# A Nanobody Against a Charged Helix with a Greasy Stripe

The target is PII uridylyl-transferase from Pasteurellaceae, an enzyme involved in bacterial nitrogen regulation; the chain used here may be only one of its domains. The binder is a nanobody, a single antibody domain that reaches its target mainly through three loops, CDR1, CDR2 and CDR3. Both chains are numbered sequentially from their first residue.

Target sequence: MRFLNLDKTDQTEMELFALDRAGLLADVSAVFCELELNLCNAKITTIGEKAEDFFILTNKEDRALNEMERKALLERLLHILN

Starting nanobody sequence: EVQLVESGGGLVQPGGSLRLSCAASGYTYPFDLMGWYRQAPGKGREFVAAIFLGGSTDYADSVKGRFTISRDNSKNTVYLQMNSLRAEDTAVYYCAAISYREGLKQYWGQGTQVTVSS

Predicted complex (target, then binder):
Amino acid sequence: MRFLNLDKTDQTEMELFALDRAGLLADVSAVFCELELNLCNAKITTIGEKAEDFFILTNKEDRALNEMERKALLERLLHILN
Amino acid sequence: EVQLVESGGGLVQPGGSLRLSCAASGYTYPFDLMGWYRQAPGKGREFVAAIFLGGSTDYADSVKGRFTISRDNSKNTVYLQMNSLRAEDTAVYYCAAISYREGLKQYWGQGTQVTVSS
Repeated sequence: MRFLNLDKTDQTEMELFALDRAGLLADVSAVFCELELNLCNAKITTIGEKAEDFFILTNKEDRALNEMERKALLERLLHILN
Repeated sequence: EVQLVESGGGLVQPGGSLRLSCAASGYTYPFDLMGWYRQAPGKGREFVAAIFLGGSTDYADSVKGRFTISRDNSKNTVYLQMNSLRAEDTAVYYCAAISYREGLKQYWGQGTQVTVSS
């Protein structure tokens, strides 16, 4: 997983790379709900057995995620991607 | 009411050391992520260091090797040991914390001044 265009203040762009599986998108969406993130846009792509998804997110205040918010998101997503 | 209270700031000579503390009150559970930001005059707030509940850490490149973050989960307290201080480390240092049970709501302290000057 990686974050793009980190100098933006209005939104956060994230790419997710994982093995595609049943319930992957549902589990990812549950993390967004748990963390009270707004999903502004998504591009869902599968290449072979791998998901290559792109998300545009804002925090509860409709701003880009700061460094600690991004670290928290990554930690929670890594937990569900095992 | 959750409160984060920083302490340990002050005036120190270049090459000196300081240890910052940030104690959380009004929250029963350990925070999942605690950390430090700093803001120098005329600049934006800059990430310094973070520590997860499980003990893993991350640092800004400008402080790696000089600063060490640690935490005491029983006291819900985070520490920043700052060694080999430089003039460019002069800033107000802010404690921050996240608990996943409250989404990404980030609690902030009021800040403590660190001044590095000869």

The site poses a mixed problem. Much of it is a helix carrying Glu67, Glu69, Lys71, Glu75 and Arg76, whose charges want partners or water. Between them lie Met68 and Ala72, which offer a narrow nonpolar surface, and Leu35 adds a second greasy patch nearby. A binder has to cover the nonpolar parts without stranding the charged ones.

The starting nanobody sets Leu33 of CDR1 on target Met68 and Ala72, and pairs Asp58 of CDR2 with target Lys71 in a salt bridge. In CDR3, Ile98 lies on Met68 and Glu69, Tyr100 reaches Ala72, Glu75 and Arg76, and Leu104 covers Leu35.

No binding has been measured: the structures and the outcomes below are all computed. Each trial alters the incumbent, the best design so far, and its changes are kept only if the prediction improves. It is worth guessing each result before reading on.

## Trial 1: Phe52Ala

Phe52 sits in CDR2, where its aromatic ring lies against target Lys71 and Glu75. The change to alanine removes nearly all of that side chain.

The modelled interface improves, and Ala52 is carried forward. Ala52 still touches Glu75. Around it, binder Leu33 now reaches Lys71, Tyr37 hydrogen-bonds to Glu67, and Ser56 hydrogen-bonds to Lys71. There are losses too: Phe47 leaves Met68 and Lys71, and Tyr100 gives up its bond to Glu75. A likely reason is that a bulky ring gains little beside two charged side chains, and a small residue leaves room for polar contacts.

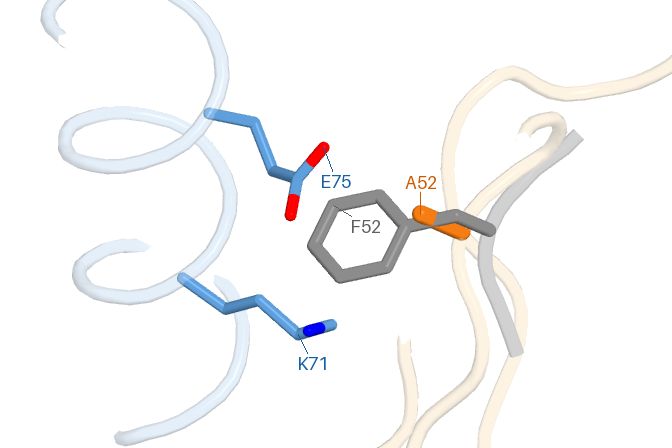
Phe52Ala in close-up, with the old side chain in gray, the new one in orange and target residues Lys71 and Glu75 in blue. Each close-up shows one of several predicted models, with close polar atoms joined by dashes; a bond that most other predictions lack is treated as absent in the text.

## Trial 2: Leu33Val

Leu33, in CDR1, rests on target Met68, Lys71 and Ala72. Valine is also nonpolar, but shorter and branched closer to the backbone.

The variant is expected to be a stronger binder than the incumbent, and Val33 stays. It touches the same three target residues as leucine did. Elsewhere, the backbone of Ser56 bonds to Lys71, while Tyr100 settles on Leu35 and hydrogen-bonds to the backbone of Ala72. The smaller side chain may simply fit better here, though its own contacts do not prove it.

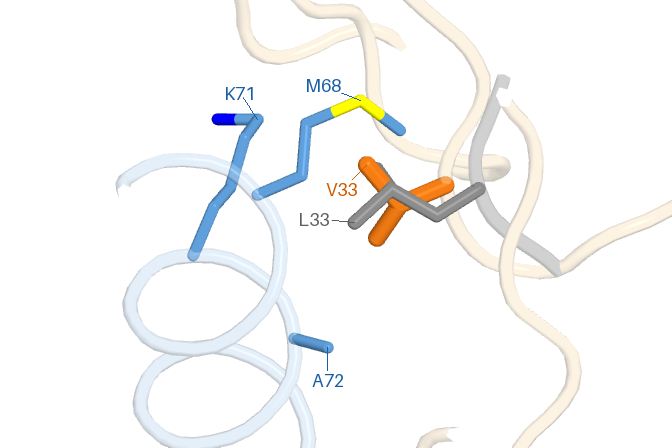
Leu33Val in close-up beside target residues Met68, Lys71 and Ala72.

## Trial 3: Ser56Tyr/Asp58Gly/Ile98Val

Three changes come together. In CDR2, Ser56 hydrogen-bonds to target Lys71 and Glu75 and also bonds to Lys71 through its backbone, while Asp58 holds its salt bridge with Lys71. In CDR3, Ile98 covers Met68, Glu69 and Ala72. The replacements are a large aromatic residue, a residue with no side chain, and a slightly smaller nonpolar one.

The modelled interaction gets much weaker, so the incumbent is unchanged. The model no longer places the binder reliably, which leaves no new contacts to interpret. Losing the negative charge opposite Lys71 is a plausible contributor, but this trial cannot divide the blame among the three changes.

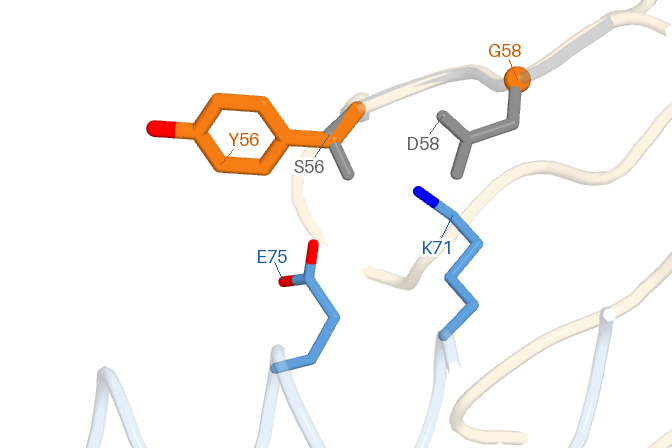
Ser56Tyr and Asp58Gly near target residues Lys71 and Glu75, with the variant laid onto the earlier design's pose.

## Trial 4: Val33Met/Ala52Phe/Ser56Pro

Val33 covers target Met68, Lys71 and Ala72; Ala52 touches Glu75; Ser56 bonds to Lys71 and Glu75. The changes put a longer, flexible side chain at 33, return the aromatic ring to 52, and place proline at 56, which removes both the serine hydroxyl and the backbone N–H.

The modelled interface deteriorates severely, and none of the three is kept. Again the prediction offers no dependable placement. Added bulk at two positions and lost hydrogen bonding at the third could each do harm, and nothing here separates them.

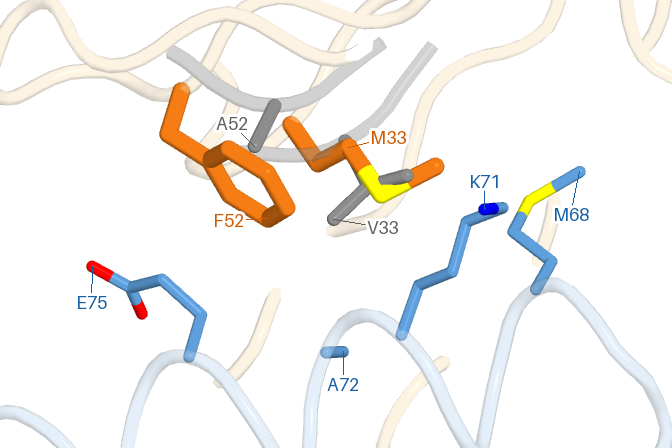
Val33Met and Ala52Phe in close-up, with target residues Met68, Lys71, Ala72 and Glu75.

## Trial 5: Thr57Gln

Thr57 lies in CDR2 at the edge of the interface, with only a marginal contact to target Lys71. Glutamine is longer and carries an amide that could, in principle, form hydrogen bonds.

The predicted binding is essentially level with the incumbent's, which keeps its threonine. Gln57 has the same marginal contact with Lys71 and no new bond. A side chain that engages so little of the target probably has little influence, whatever its potential.

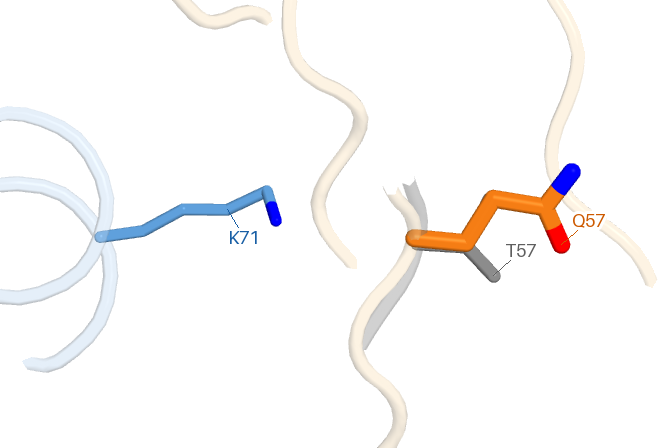
Thr57Gln in close-up beside target residue Lys71.

## Trial 6: Asp58Ala

Asp58, in CDR2, lies against target Lys71 and forms a salt bridge with it. Alanine keeps a small side chain but removes the charge.

The modelled interaction becomes far weaker, and Asp58 remains. No trustworthy arrangement of the two proteins emerges, so the new contacts are unknown. The simplest inference is that Lys71 needs a negative partner. Because this change stands alone, it also shows that losing Asp58 is enough to spoil the prediction, which makes the glycine at 58 in trial 3 a stronger suspect without clearing its companions.

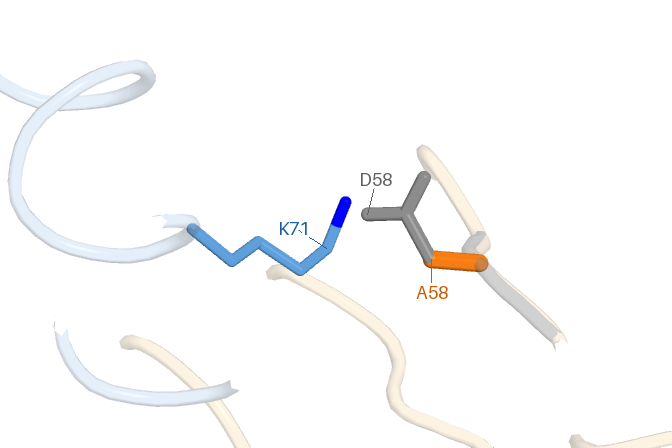
Asp58Ala beside target residue Lys71, with the variant laid onto the earlier design's pose.

## Trial 7: Ile98Tyr

Ile98 of CDR3 covers target Met68, Glu69 and Ala72. Tyrosine brings a larger aromatic surface and a hydroxyl group.

This variant is expected to be a weaker binder, and isoleucine is retained. Tyr98 does gain a hydrogen bond to target Asn66 and still lies on Met68 and Glu69, but contact with Ala72 is gone. Binder Phe47 also moves onto Met68. The likely problem is that a bulkier, more polar side chain suits this nonpolar spot less well than a compact aliphatic one, and one new hydrogen bond does not make up for it.

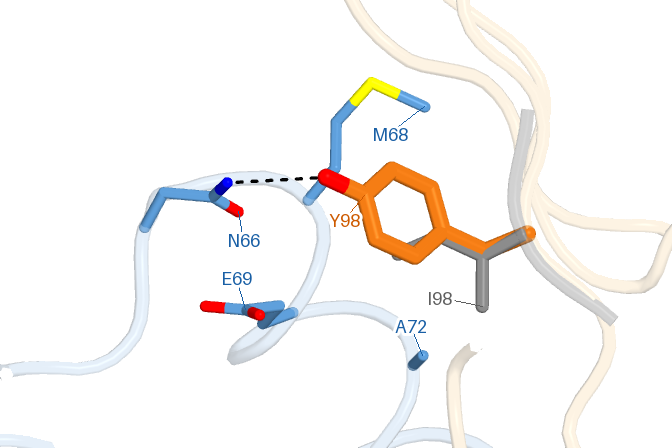
Ile98Tyr in close-up, with target residues Asn66, Met68, Glu69 and Ala72.

## Trial 8: Gly35Arg

Gly35, in CDR1, makes only slight contact with target Met68. Arginine introduces a long, positively charged side chain.

The modelled interface deteriorates, and glycine stays. The binder now adopts a different pose, in which Arg35 forms a salt bridge with target Glu13, outside the original site. A large charged group is a poor match for the surroundings of Met68, and its attraction to an acidic residue elsewhere may help draw the binder away.

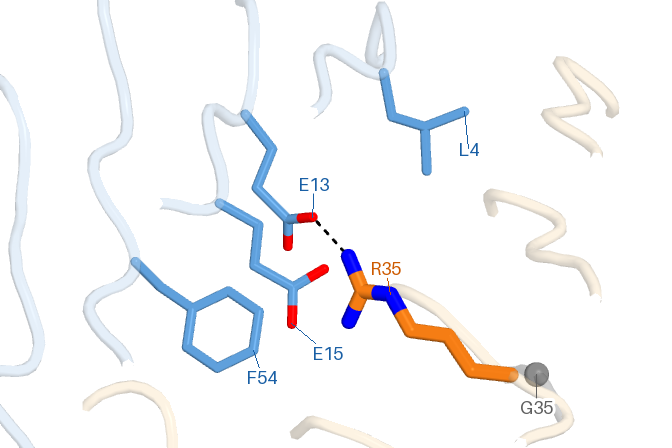
Gly35Arg near target residues Leu4, Glu13, Glu15 and Phe54, with the old binder laid onto the new pose.

## Trial 9: Val33Phe

Val33 again covers target Met68, Lys71 and Ala72. Phenylalanine is nonpolar as well, but much larger and flat.

The predicted loss is large, and valine is kept. Phe33 touches Lys71, Ala72 and Glu75 but no longer Met68. The disturbance spreads: Tyr37 loses its bond to Glu67, Ala52 its contact with Glu75, and the backbone of Ser56 its bond to Lys71, while Asp58 comes close to the like-charged Glu67. The ring is probably too large for this position.

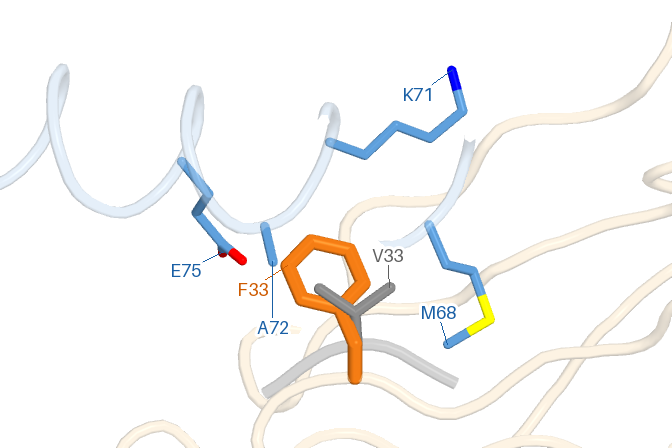
Val33Phe in close-up, with target residues Met68, Lys71, Ala72 and Glu75.

## Trial 10: Ala52Phe

Ala52 of CDR2 touches target Glu75. This change restores the ring that the starting design carried, now in the company of Val33.

The modelled interaction weakens drastically, and alanine holds its place. The model finds no convincing pose, so the contacts cannot explain the size of the drop. The direction agrees with trial 1: an aromatic side chain seems poorly suited to this charged neighborhood.

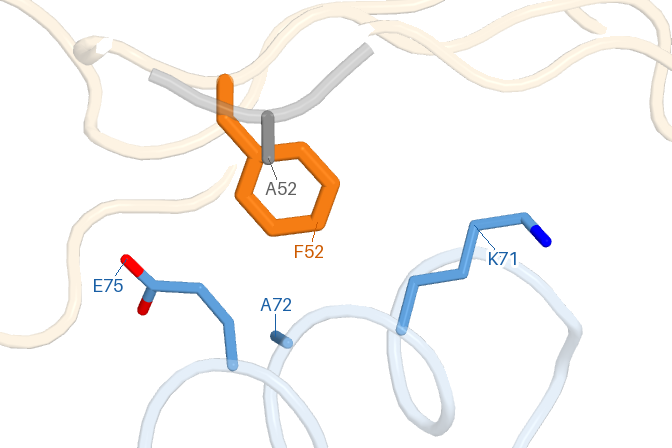
Ala52Phe in close-up, with target residues Lys71, Ala72 and Glu75.

## Trial 11: Ala52Leu

The same Ala52, in contact with Glu75, is now replaced by leucine, which is larger than alanine but lacks an aromatic ring.

The variant is predicted to bind less well than the incumbent, so alanine remains. Leu52 touches both Lys71 and Glu75, and Tyr100 gains a hydrogen bond to Glu75. In exchange, Val33 loses contact with Lys71, and Ser56 loses its backbone bond to Lys71 and its bond to Glu75. Extra nonpolar bulk appears to come at the expense of better-suited polar contacts.

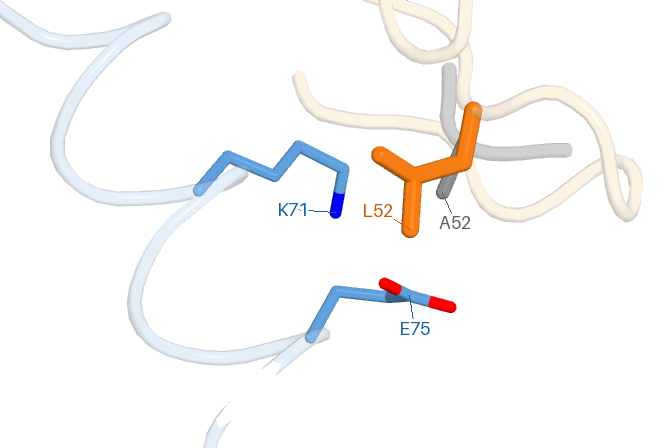
Ala52Leu in close-up beside target residues Lys71 and Glu75.

## Trial 12: Ile51Val

Ile51, in CDR2, only grazes target Lys71. Valine is a close relative, one carbon smaller.

The prediction hardly moves, and isoleucine stays. Val51 keeps the same glancing contact. So small a change to a residue so lightly engaged would be expected to matter little.

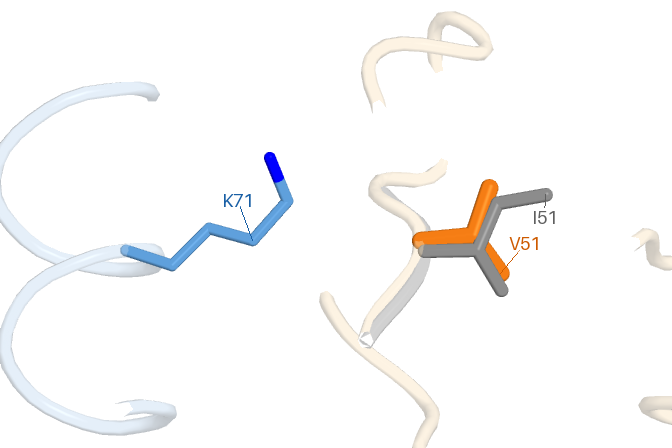
Ile51Val in close-up beside target residue Lys71.

## Trial 13: Tyr100Ile

Tyr100 of CDR3 lies on target Leu35, Ala72 and Arg76, and its side chain hydrogen-bonds to the backbone of Ala72 and Arg76. Isoleucine can form no such bonds and offers only a compact nonpolar surface.

The modelled interaction gets stronger, and Ile100 joins the incumbent. It touches only Leu35, so the gain comes despite fewer visible contacts. Perhaps an aliphatic side chain suits Leu35 better and avoids the cost of burying a polar hydroxyl, but the contacts alone would not have foretold this result.

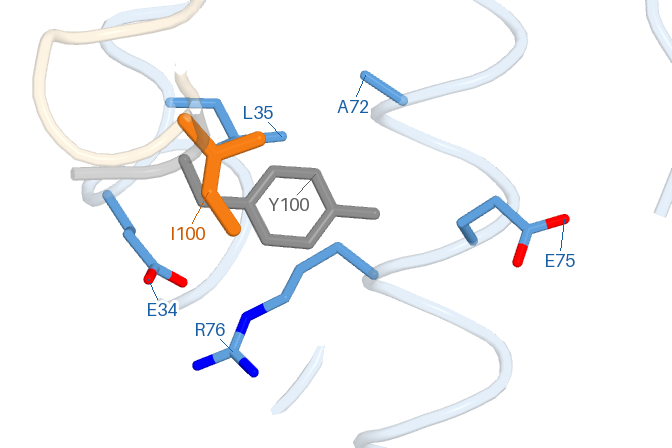
Tyr100Ile in close-up, with target residues Glu34, Leu35, Ala72, Glu75 and Arg76.

## Trial 14: Leu104Val

Leu104, in CDR3, rests on target Leu35, Leu37 and Glu69. Valine preserves the nonpolar character with less reach.

The two designs are predicted to bind about equally well, and the incumbent keeps leucine. Val104 still covers Leu35 and Glu69 and gains a backbone-to-backbone hydrogen bond with Leu35, but no longer reaches Leu37. The gain and the loss may roughly cancel.

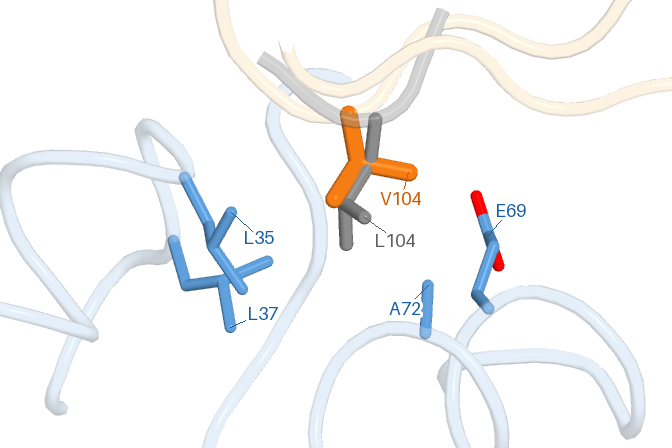
Leu104Val in close-up, with target residues Leu35, Leu37, Glu69 and Ala72.

## Trial 15: Ile98Leu

Ile98 now touches target Met68 and Glu69. Leucine has the same size and polarity but a different branching pattern.

No meaningful difference is predicted, and isoleucine remains. Leu98 keeps both contacts. Nearby, Ile100 also reaches Glu34 and Arg76, and Gln106 settles on Met68. The near-equal result fits a position that mainly asks for a medium-sized aliphatic side chain.

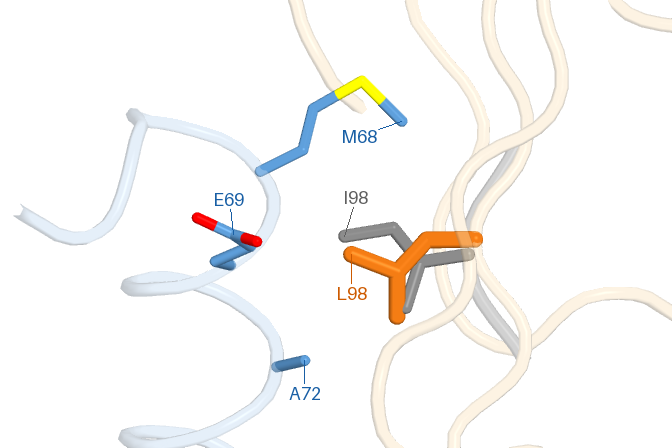
Ile98Leu in close-up, with target residues Met68, Glu69 and Ala72.

## Trial 16: Val33Leu

Val33 covers target Met68, Lys71 and Ala72. This change brings back the leucine of the starting design, while Ala52 and Ile100 are in place.

The variant is expected to be a far weaker binder, and valine stays. No reliable pose is available to show why. The direction matches trial 2, and a tight limit on size at this position is a reasonable inference, though the drop is larger than so modest a change would suggest.

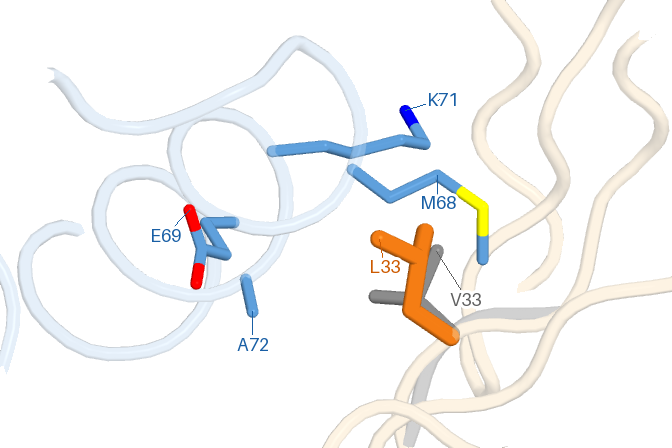
Val33Leu near target residues Met68, Glu69, Lys71 and Ala72, with the variant laid onto the earlier design's pose.

## Trial 17: Thr57Ala/Ile98Leu/Leu104Val

Three changes are combined. Thr57 makes marginal contact with target Lys71, Ile98 covers Met68 and Glu69, and Leu104 rests on Leu35, Leu37 and Glu69. The last two changes have each been tried alone; alanine at 57 has not.

The modelled interface improves, and all three changes are adopted. Ala57 still only skims Lys71, and Leu98 touches Met68. Val104 lies on Leu35 and Glu36, while its backbone hydrogen-bonds to Glu36 and Lys60; Gln106 also reaches Met68. The new backbone bonds may help, but the gain belongs to the set: neither Leu98 nor Val104 brought one alone, and the share due to Ala57 is unknown.

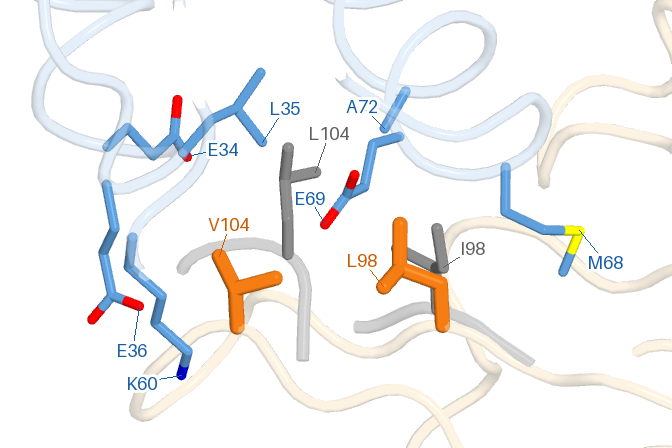
Ile98Leu and Leu104Val in close-up, with target residues Glu34, Leu35, Glu36, Lys60, Met68, Glu69 and Ala72.

## The Best Design

The design from trial 17 is the overall best, and its predicted binding is far better than that of the starting nanobody. It carries Leu33Val, Phe52Ala, Thr57Ala, Ile98Leu, Tyr100Ile and Leu104Val.

Final nanobody sequence: EVQLVESGGGLVQPGGSLRLSCAASGYTYPFDVMGWYRQAPGKGREFVAAIALGGSADYADSVKGRFTISRDNSKNTVYLQMNSLRAEDTAVYYCAALSIREGVKQYWGQGTQVTVSS

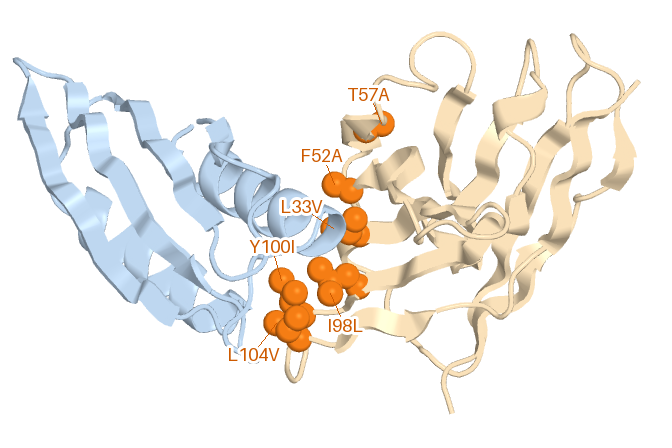
The whole final complex, with the target in pale blue, the binder in pale orange, and the side chains that differ from the start as orange spheres.

## What This Target Wants from a Binder

The predictions favor a binder that answers target Lys71 with charge and polarity and covers Met68, Ala72 and Leu35 with modest aliphatic groups. The clearest requirement is a negative side chain at binder position 58: removing Asp58 alone is enough to ruin the modelled interaction. Ser56 bonds to Lys71 and Glu75 in the best design and looks worth keeping, but it was replaced only alongside other changes, so its own value remains uncertain.

Size matters most at positions 33 and 52. Position 33 favors valine; leucine and phenylalanine are both predicted to be worse, and methionine was tested only in a losing combination. Position 52 favors alanine over leucine or phenylalanine, even though the larger residues can touch more of the target.

In CDR3, position 98 favors leucine or isoleucine over tyrosine, position 100 favors isoleucine over tyrosine, and position 104 accepts either leucine or valine. Positions 51 and 57 lie at the margin, where single changes make little difference. Tyr37, Phe47, Ala96 and Gln106 also contact the target in the best design, but they were never varied, so their importance is untested.

What to avoid follows from the same pattern: bulky side chains at 33 and 52, loss of the charge at 58, and a large positive residue at 35, which goes with a shift to another site. The broader lesson is that more contacts do not guarantee a better prediction; here, side chains matched in size and polarity to their surroundings fare best.